# Refining a nanobody against a MerR regulator

The target was a DNA-binding transcriptional regulator of the MerR family from Rhodospirillales, possibly a single domain of the full protein.

Target sequence: MKLLDIGEVAEISGLRPSALRHYEEVGLITSVARRGLRRVFPPEVLLQLNLIAMGKAAGFSLDEIAGMFGRNGLPDLPRATLEEKALELEQQIRKLTALRDTLRHVAHCRAPSHMECPKFRRLVSLAGRKAAKSGGKRRKRVAVKRAVRR

Starting nanobody sequence: DVQLVESGGGLVQPGGSLRLSCAYSGSGIIFLSADWYRQAPGKERELVAGILVGDPGKADSTNYADSVKGRFTISRDSAKNTVYLQMNSLKPEDTAVYYCNAVVRRGYLSRRYWGQGTQVTVSS

Here is the predicted structure of the unmutated complex.
């Protein structure tokens, strides 16, 4: 069995060592020993990391990913769960397609200014609503502090 | 499904010897590594000895705590699915519950398991 230290795993997988340590802490991967102070992993960890990356790309949480592996380490997800994620991705694709088409329209719009382009005004309005829903990020400039949300 | 069972503990006089066994079982498992830990009353659990299965064609790697080096020997018998801790020249300070910890793989998944412990008492 050829073992990989955490630095080698990070280099091959493209993950930072801190992410690999976190994955072990939450039980997604398991080191088999230490070589000095460094954790070492069996080569099968690389497959596990690829499966984790696939699950994250499909929109699964780490908890859902931890539950997807069967007793032999192969994926074992209910088909209904896969269908739900596919529908979520379809909705995201539709939203991104509409955004792309709007940006192309604005890029070729002959209106004297963007604020006279109806599709640009709609994009601005929708962006404002999304920013408010995902708000909570601190502003970088000095501003009067107000209790707007509680 | 995967089980680790320690045995071989007991009462022994100072200078005596004991051999602890850690038998692992489970369908389709591959043994990767094991450690022996011990915990005396009121103290933290501490690593005693470890064994790591070697790469193909290479011997297993072993390591020991300074306090037991030269007195304790970790080994395994793959045919019996058992890890051993041979404890020689035992001292009262070796009195503790000894725990086996093993990492085994099934398919692509490696997991860590603990035994329930075996008592070792060194007393005259």
């Amino acid at each position: 069995m050829k073992l990989l230290d955490i630095g080698e795993v990070a280099e091959i997988s493209g993950l930072r060592p801190s992410a690999l340590r976190h994955y072990e802490e939450v039980g997604l991967i398991t080191s088999v020993a230490r070589r000095g102070l460094r954790r070492v992993f069996p080569p099968e960890v690389l497959l596990q990391l690829n499966l984790i990356a696939m699950g994250k790309a499909a929109g699964f949480s780490l908890d859902e990913i931890a539950g997807m592996f069967g007793r032999n380490g192969l994926p074992d997800l209910p088909r209904a769960t896969l269908e739900e994620k596919a529908l979520e991705l379809e909705q995201q694709i539709r939203k991104l397609t509409a955004l792309r088409d709007t940006l192309r329209h604005v890029a070729h719009c002959r209106a004297p200014s963007h604020m006279e382009c109806p599709k640009f005004r709609r994009l601005v309005s929708l962006a404002g609503r999304k920013a408010a829903k995902s708000g909570g990020k601190r502003r970088k400039r000095v501003a009067v502090k107000r209790a707007v949300r509680r | 499904d995967v089980q680790l069972v320690e045995s071989g503990g007991g009462l022994v006089q100072p200078g005596g010897s004991l051999r602890l066994s850690c038998a692992y079982s489970g369908s389709g498992i591959i043994f990767l590594s094991a450690d022996w830990y011990r915990q005396a009353p009121g103290k933290e659990r501490e690593l005693v000895a470890g064994i790591l299965v070697g790469d193909p064609g290479k011997a297993d790697s072993t390591n020991y705590a300074d306090s037991v080096k030269g007195r304790f020997t970790i080994s395994r018998d793959s045919a019996k699915n058992t890890v051993y801790l041979q404890m020689n020249s035992l001292k009262p300070e070796d009195t503790a519950v000894y725990y086996c910890n093993a990492v085994v793989r099934r398919g692509y998944l490696s997991r860590r398991y603990w035994g329930q412990g075996t008592q070792v008492t060194v007393s005259s």

Residues are numbered sequentially along each chain, without an antibody numbering scheme. The site took in the target's N-terminus, the stretch from Thr30 to Ala33, a helix bearing Glu44 and Leu47, and a loop around Arg71. The nanobody's first two binding loops, CDR1 and CDR2, started near target Met1, Val32 and Ala33, while CDR3 reached across to the helix and loop.

All structures and binding outcomes described here were computed, and none was measured. Each round was compared with the baseline, the best design up to that point.

## Round 1: Leu32Tyr and Pro56Lys

The model's output for Leu32Tyr with Pro56Lys was improved binding. In CDR1, Leu32 had rested against target Met1 and Val32. Tyrosine kept those contacts, reached target Pro42 and Glu44, and hydrogen-bonded to the glutamate, as binder Ser110 now did too. In CDR2, position 56 only grazed target Met1 before and after.

A ring tipped with a hydroxyl suits a nonpolar patch beside an acid, making tyrosine the likelier contributor, though this round did not separate the changes. Both were carried forward.

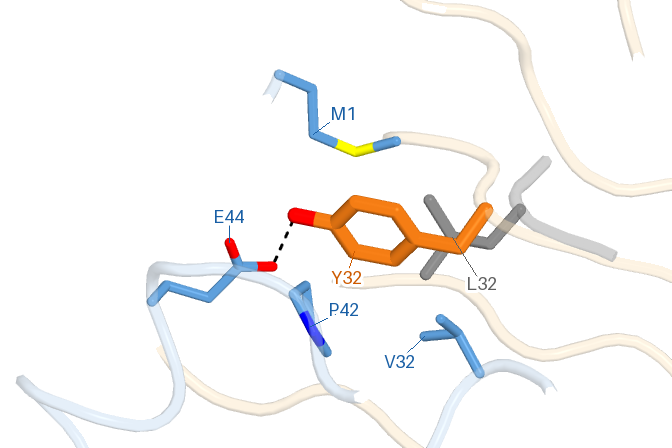
Leu32Tyr beside target Met1, Val32, Pro42 and Glu44, with the old side chain gray, the new one orange and target residues blue. Each close-up shows one of several predicted models, with close polar atoms joined by dashes; the text goes by what most predictions agree on, which may be fewer bonds.

## Round 2: Gly107Asn and Arg111His

Next came Gly107Asn with Arg111His, which greatly improved predicted binding. In CDR3, Gly107 had hardly met target Asn72, whereas asparagine hydrogen-bonded to its backbone and lay against target Gly73 and Leu74. Binder Arg111 had only brushed target Thr30 and Phe69 through Arg71, while histidine settled against Arg71.

Asparagine's amide suits an exposed backbone, and a mostly neutral histidine probably sat more easily beside a positive target residue. The gain came even though binder Arg105 lost its salt bridge to target Glu44. Both changes entered the baseline.

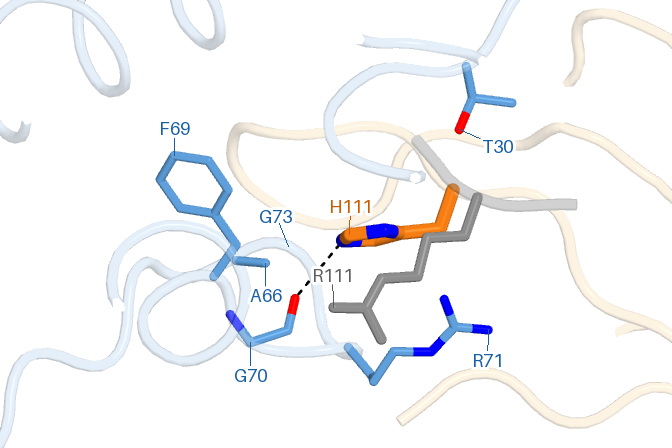
Arg111His with target Thr30, Phe69, Gly70 and Arg71.

## Round 3: Tyr32Leu

The predicted effect of Tyr32Leu on binding was strongly unfavorable. Binder Tyr32 had by now covered target Met1, Leu3, Val32 and Pro42 through Glu44, with its hydrogen bond intact. With leucine restored, the nanobody could not be placed reliably.

This change isolated the value of tyrosine, probably its broader surface and polar tip. The starting design had docked with leucine, so the severity may have depended on the other changes. Tyr32 stayed.

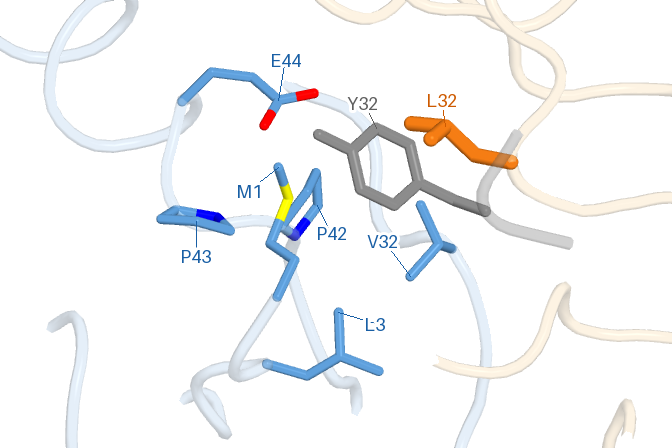
Tyr32Leu with target Met1, Leu3, Val32, Pro42, Pro43 and Glu44.

## Round 4: Tyr32Arg and Ile51Asp

The modelled affinity of the variant with Tyr32Arg and Ile51Asp decreased sharply. No dependable arrangement of the complex emerged. Arginine replaced the CDR1 ring with a flexible, charged chain facing a largely nonpolar target patch. In CDR2, aspartate replaced a hydrophobic residue whose backbone had hydrogen-bonded to target Arg35. Either change could have been responsible, and neither was kept.

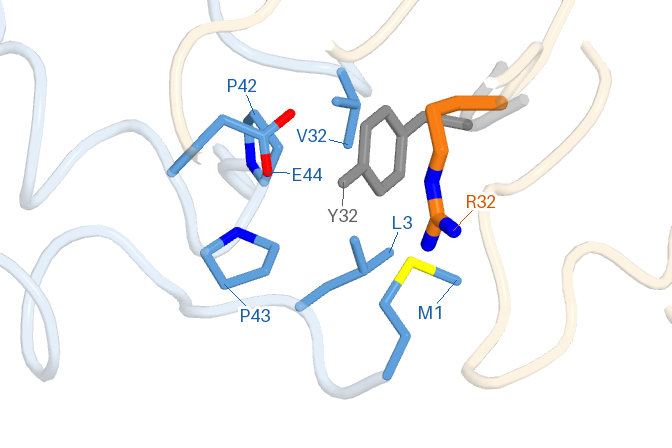
Tyr32Arg, with the variant laid onto the earlier design's pose, near target Met1, Leu3, Val32 and Glu44.

## Round 5: Ser110Asp and His111Arg

Placing Ser110Asp and His111Arg on the binder lowered computed affinity far below the baseline. In CDR3, Ser110 had lain against target Glu44, whereas aspartate made a hydrogen bond from its backbone to target Thr30. Binder Arg111 gave up histidine's contact with target Arg71 and only skimmed Thr30. The nanobody shifted, and its Tyr32 lost the hydrogen bond to target Glu44.

Each change put a charge near a like charge on the target, so repulsion was a plausible cause. Both were discarded.

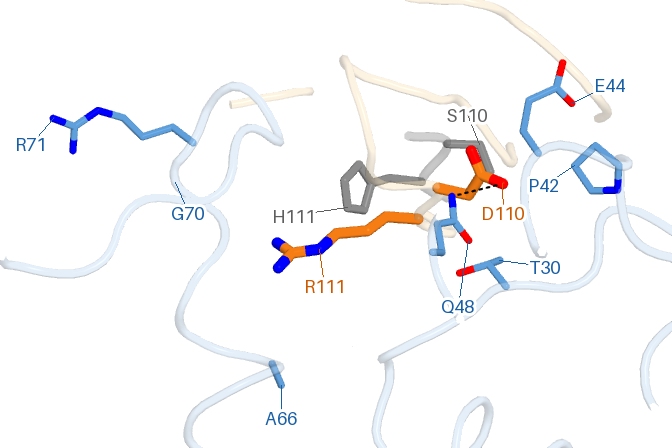
Ser110Asp and His111Arg with target Thr30, Glu44, Gln48 and Arg71.

## Round 6: Arg106Tyr and Asn107Phe

With Arg106Tyr and Asn107Phe, predicted binding weakened. CDR3 position 106 stayed at the fringe of target Asn72 and Gly73. At binder position 107, phenylalanine still touched target Leu74 but lost the contact with Gly73 and the hydrogen bond to the Asn72 backbone.

A phenyl ring cannot replace an amide's hydrogen bond, which may explain the decline, although the accompanying change could have contributed. The baseline stood.

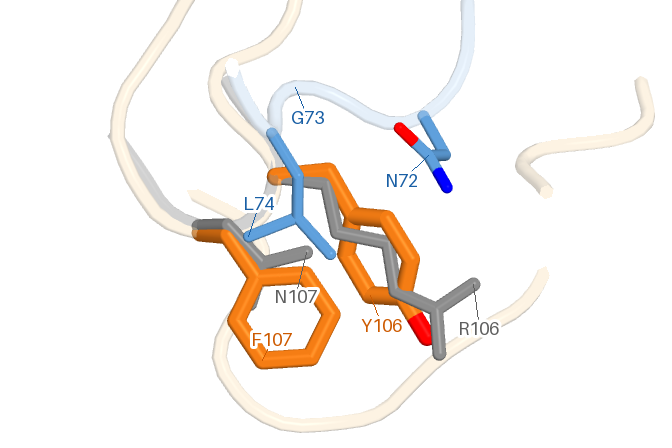
Asn107Phe and Arg106Tyr beside target Asn72, Gly73 and Leu74.

## Round 7: Ile51Thr and Asp55Ile

For Ile51Thr with Asp55Ile, the model returned severely impaired binding. In CDR2, Thr51 lost the backbone hydrogen bond to target Arg35 and held no lasting contact. Binder Ile55 pressed against target Met1 and Leu3, which aspartate had scarcely reached, but binder Tyr32 lost its hold on target Leu3 and Pro43.

The new hydrophobic contact may have competed with the tyrosine, or threonine may have unsettled CDR2. Neither change was retained.

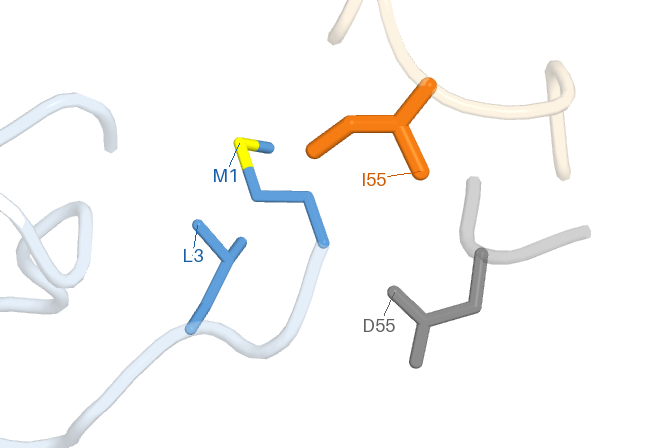
Asp55Ile near target Met1 and Leu3, with the old binder laid onto the new pose.

## Round 8: Ile51Asp

Taken alone, Ile51Asp greatly worsened expected binding. The backbone of binder Ile51 had bonded to target Arg35, but the variant gave no trustworthy complex. This isoleucine usually points into a nanobody's core, so a charge there probably disturbed the support for CDR2.

The change was dropped. It was also enough to account for round 4, leaving the separate effect of Tyr32Arg unknown.

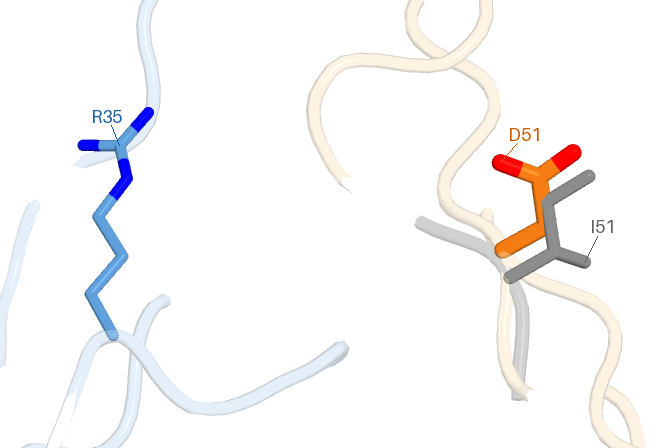
Ile51Asp with target Arg35.

## Round 9: Tyr32Phe and Ser33Gly

The computed effect of Tyr32Phe with Ser33Gly on binding was highly unfavorable. The nanobody's position became uncertain. Phenylalanine lacked the hydroxyl suited to bonding with target Glu44. Glycine removed the neighboring CDR1 side chain, which had touched target Val32 and hydrogen-bonded to its backbone, and it may also have loosened the loop. These losses could not be told apart, and both changes were rejected.

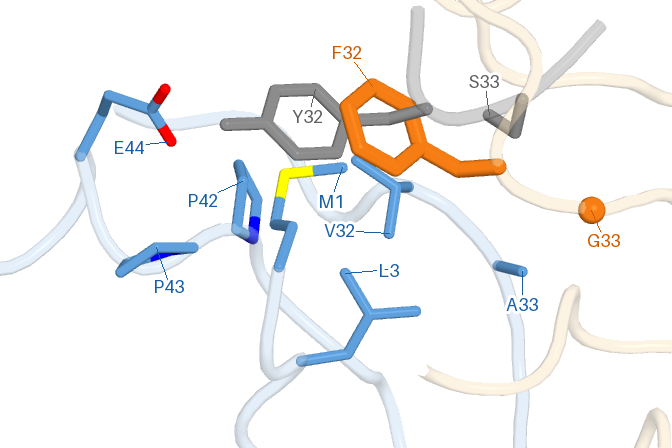
Tyr32Phe and Ser33Gly with target Met1, Val32, Ala33 and Glu44.

## Round 10: Leu109Phe

The Leu109Phe variant's predicted affinity increased. In CDR3, Leu109 had nestled among target Leu47, Gln48, Leu51, Phe69, Gly73 and Pro75. Phenylalanine kept these neighbors and the backbone-to-backbone hydrogen bond with target Gly73, and added target Leu74. The larger ring probably filled this mostly hydrophobic pocket better.

Nearby, binder Ser110 regained its hydrogen bond to target Glu44, while binder His111 and Tyr113 gained contact with target Phe69 and Arg71, respectively. Some CDR2 packing was lost. Phe109 joined the baseline.

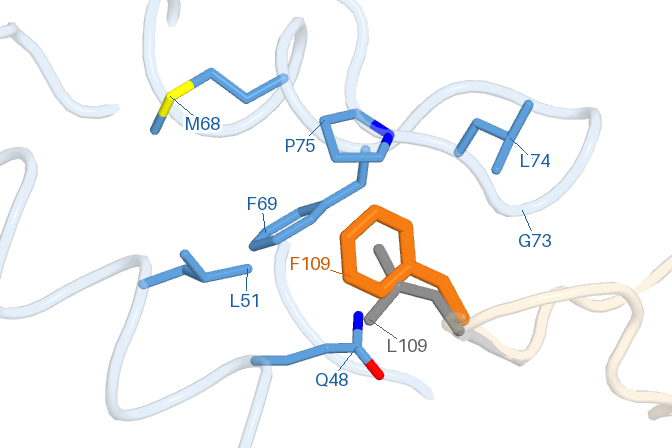
Leu109Phe among target Gln48, Leu51, Phe69, Leu74 and Pro75.

## Round 11: Asn107Ser and Tyr108Ile

Asn107Ser and Tyr108Ile on the binder cut modelled affinity steeply relative to the baseline. Serine bonded to the backbone of target Gly73 instead of Asn72. Binder Tyr108 had paired its backbone with target Gly73 and leaned on Leu74, whereas isoleucine engaged Leu47 and Gln48 on the target helix.

Binder Tyr32 and Ser33 also lost packing, suggesting that rearranging this part of CDR3 affected CDR1. The pair was set aside.

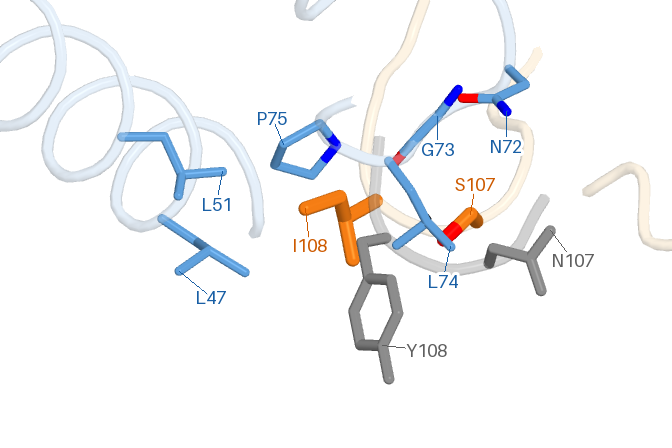
Tyr108Ile and Asn107Ser with target Leu47, Asn72, Gly73 and Leu74.

## Round 12: Tyr113Met

With Tyr113Met, predicted binding weakened greatly. At the end of CDR3, tyrosine had lain against target Arg71 and hydrogen-bonded to its backbone. Methionine made no persistent contact, and binder Tyr32 lost packing against target Leu3, Pro43 and Glu44.

Lacking both ring and hydroxyl, methionine probably could not secure this edge of the interface. Tyr113 remained.

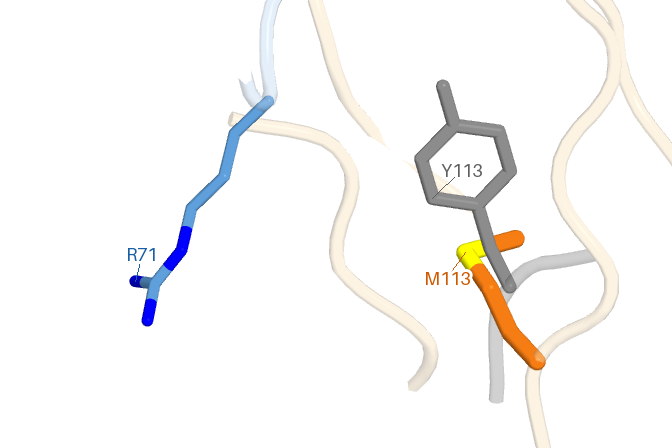
Tyr113Met beside target Arg71.

## Round 13: Ser110Asn and Tyr113His

The model's output for Ser110Asn with Tyr113His was much poorer binding. Asparagine lost serine's hydrogen bond to target Glu44 and only grazed target Thr30, Pro42 and Gln48. Histidine, like methionine before it, failed to hold target Arg71.

Asparagine may have been too bulky and histidine too short, but their shares of the loss were unresolved. The baseline was unchanged.

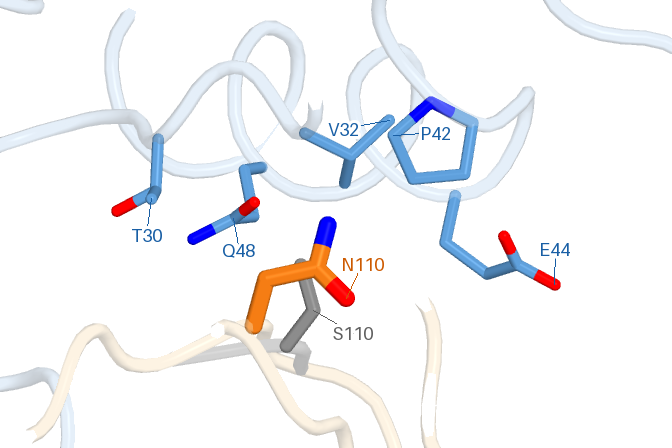
Ser110Asn with target Thr30, Val32, Pro42, Glu44 and Gln48.

## Round 14: Arg105Gln and His111Arg

This round paired Arg105Gln with His111Arg, which sharply worsened computed binding. In the current baseline, binder Arg105 again formed a salt bridge with target Glu44, and neutral glutamine kept only the packing. Binder Arg111 preserved a hydrogen bond to the target Gly70 backbone, but lost histidine's packing along Phe69 through Arg71 and its hydrogen bond to Arg71.

As in round 5, arginine seemed a poor neighbor for target Arg71, though neither round tested it alone. Both changes were dropped.

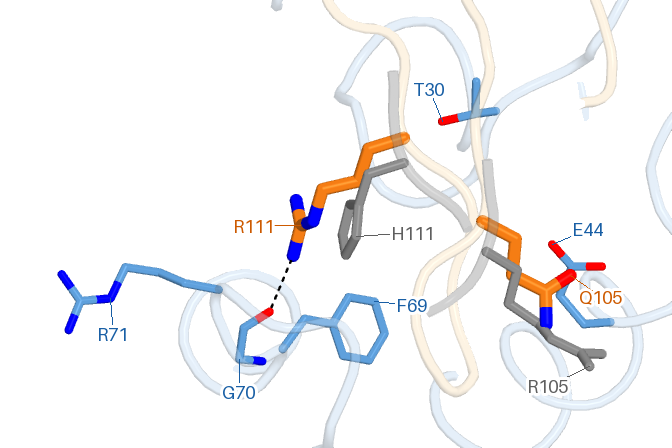
His111Arg and Arg105Gln with target Glu44, Phe69, Gly70 and Arg71.

## Round 15: Tyr108Ile and Phe109Leu

The predicted effect of Tyr108Ile with Phe109Leu on binding was unfavorable. Both CDR3 positions kept their backbone bonds to target Gly73, and isoleucine touched target Leu47, Leu74 and Pro75. Leucine, however, lost the ring's contacts with target Gln48, Phe69 and Leu74, and binder His111 and Arg112 lost hydrogen bonds to target Arg71.

A less completely filled pocket would agree with round 10, although isoleucine may also have mattered. Neither change was adopted.

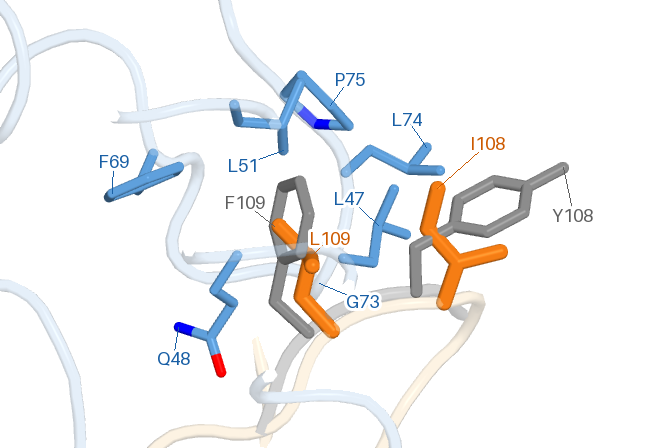
Phe109Leu and Tyr108Ile among target Leu47, Gln48, Phe69, Leu74 and Pro75.

## The best design and what the target wanted

The round 10 design was the best overall, carrying Leu32Tyr, Pro56Lys, Gly107Asn, Leu109Phe and Arg111His. Its predicted binding was far better than that of the starting nanobody, and its interface was modelled with moderate confidence.

Final nanobody sequence: DVQLVESGGGLVQPGGSLRLSCAYSGSGIIFYSADWYRQAPGKERELVAGILVGDKGKADSTNYADSVKGRFTISRDSAKNTVYLQMNSLKPEDTAVYYCNAVVRRNYFSHRYWGQGTQVTVSS

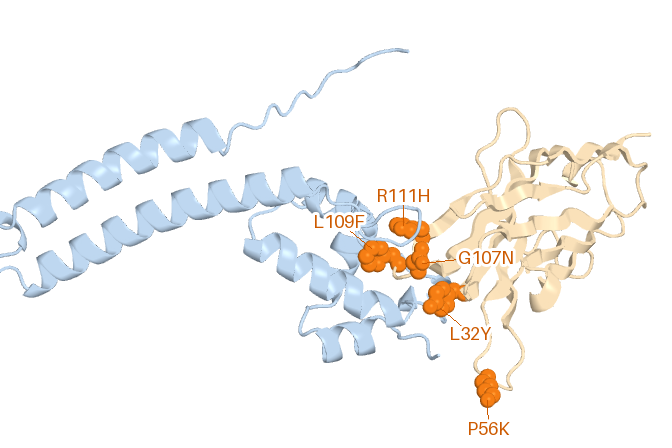
The whole final complex, with the target pale blue, the binder pale orange and side chains that differ from the start as orange spheres.

The predictions favored aromatic anchors at binder positions 32 and 109: tyrosine spanning the target's nonpolar patch from Met1 to Pro43 and bonding to Glu44, and phenylalanine filling the pocket between helix and loop. Along the target loop, they favored largely neutral side chains that both packed and hydrogen-bonded, namely binder Asn107, His111 and Tyr113. The preferred design also kept small hydroxyl side chains at binder Ser33 and Ser110, a positive Arg105 facing target Glu44, and a hydrophobic Ile51 in CDR2. Support for binder positions 33, 105, 107, 110 and 111 came only from paired changes.

The predictions disfavored leucine at either anchor, aspartate at binder position 51 and the loss of Tyr113. Less directly, they argued against like charges beside target Glu44 or Arg71. Every large predicted loss that still yielded a complex also separated binder Tyr32 from target Pro43, so the favored designs added contacts while leaving that tyrosine fully seated.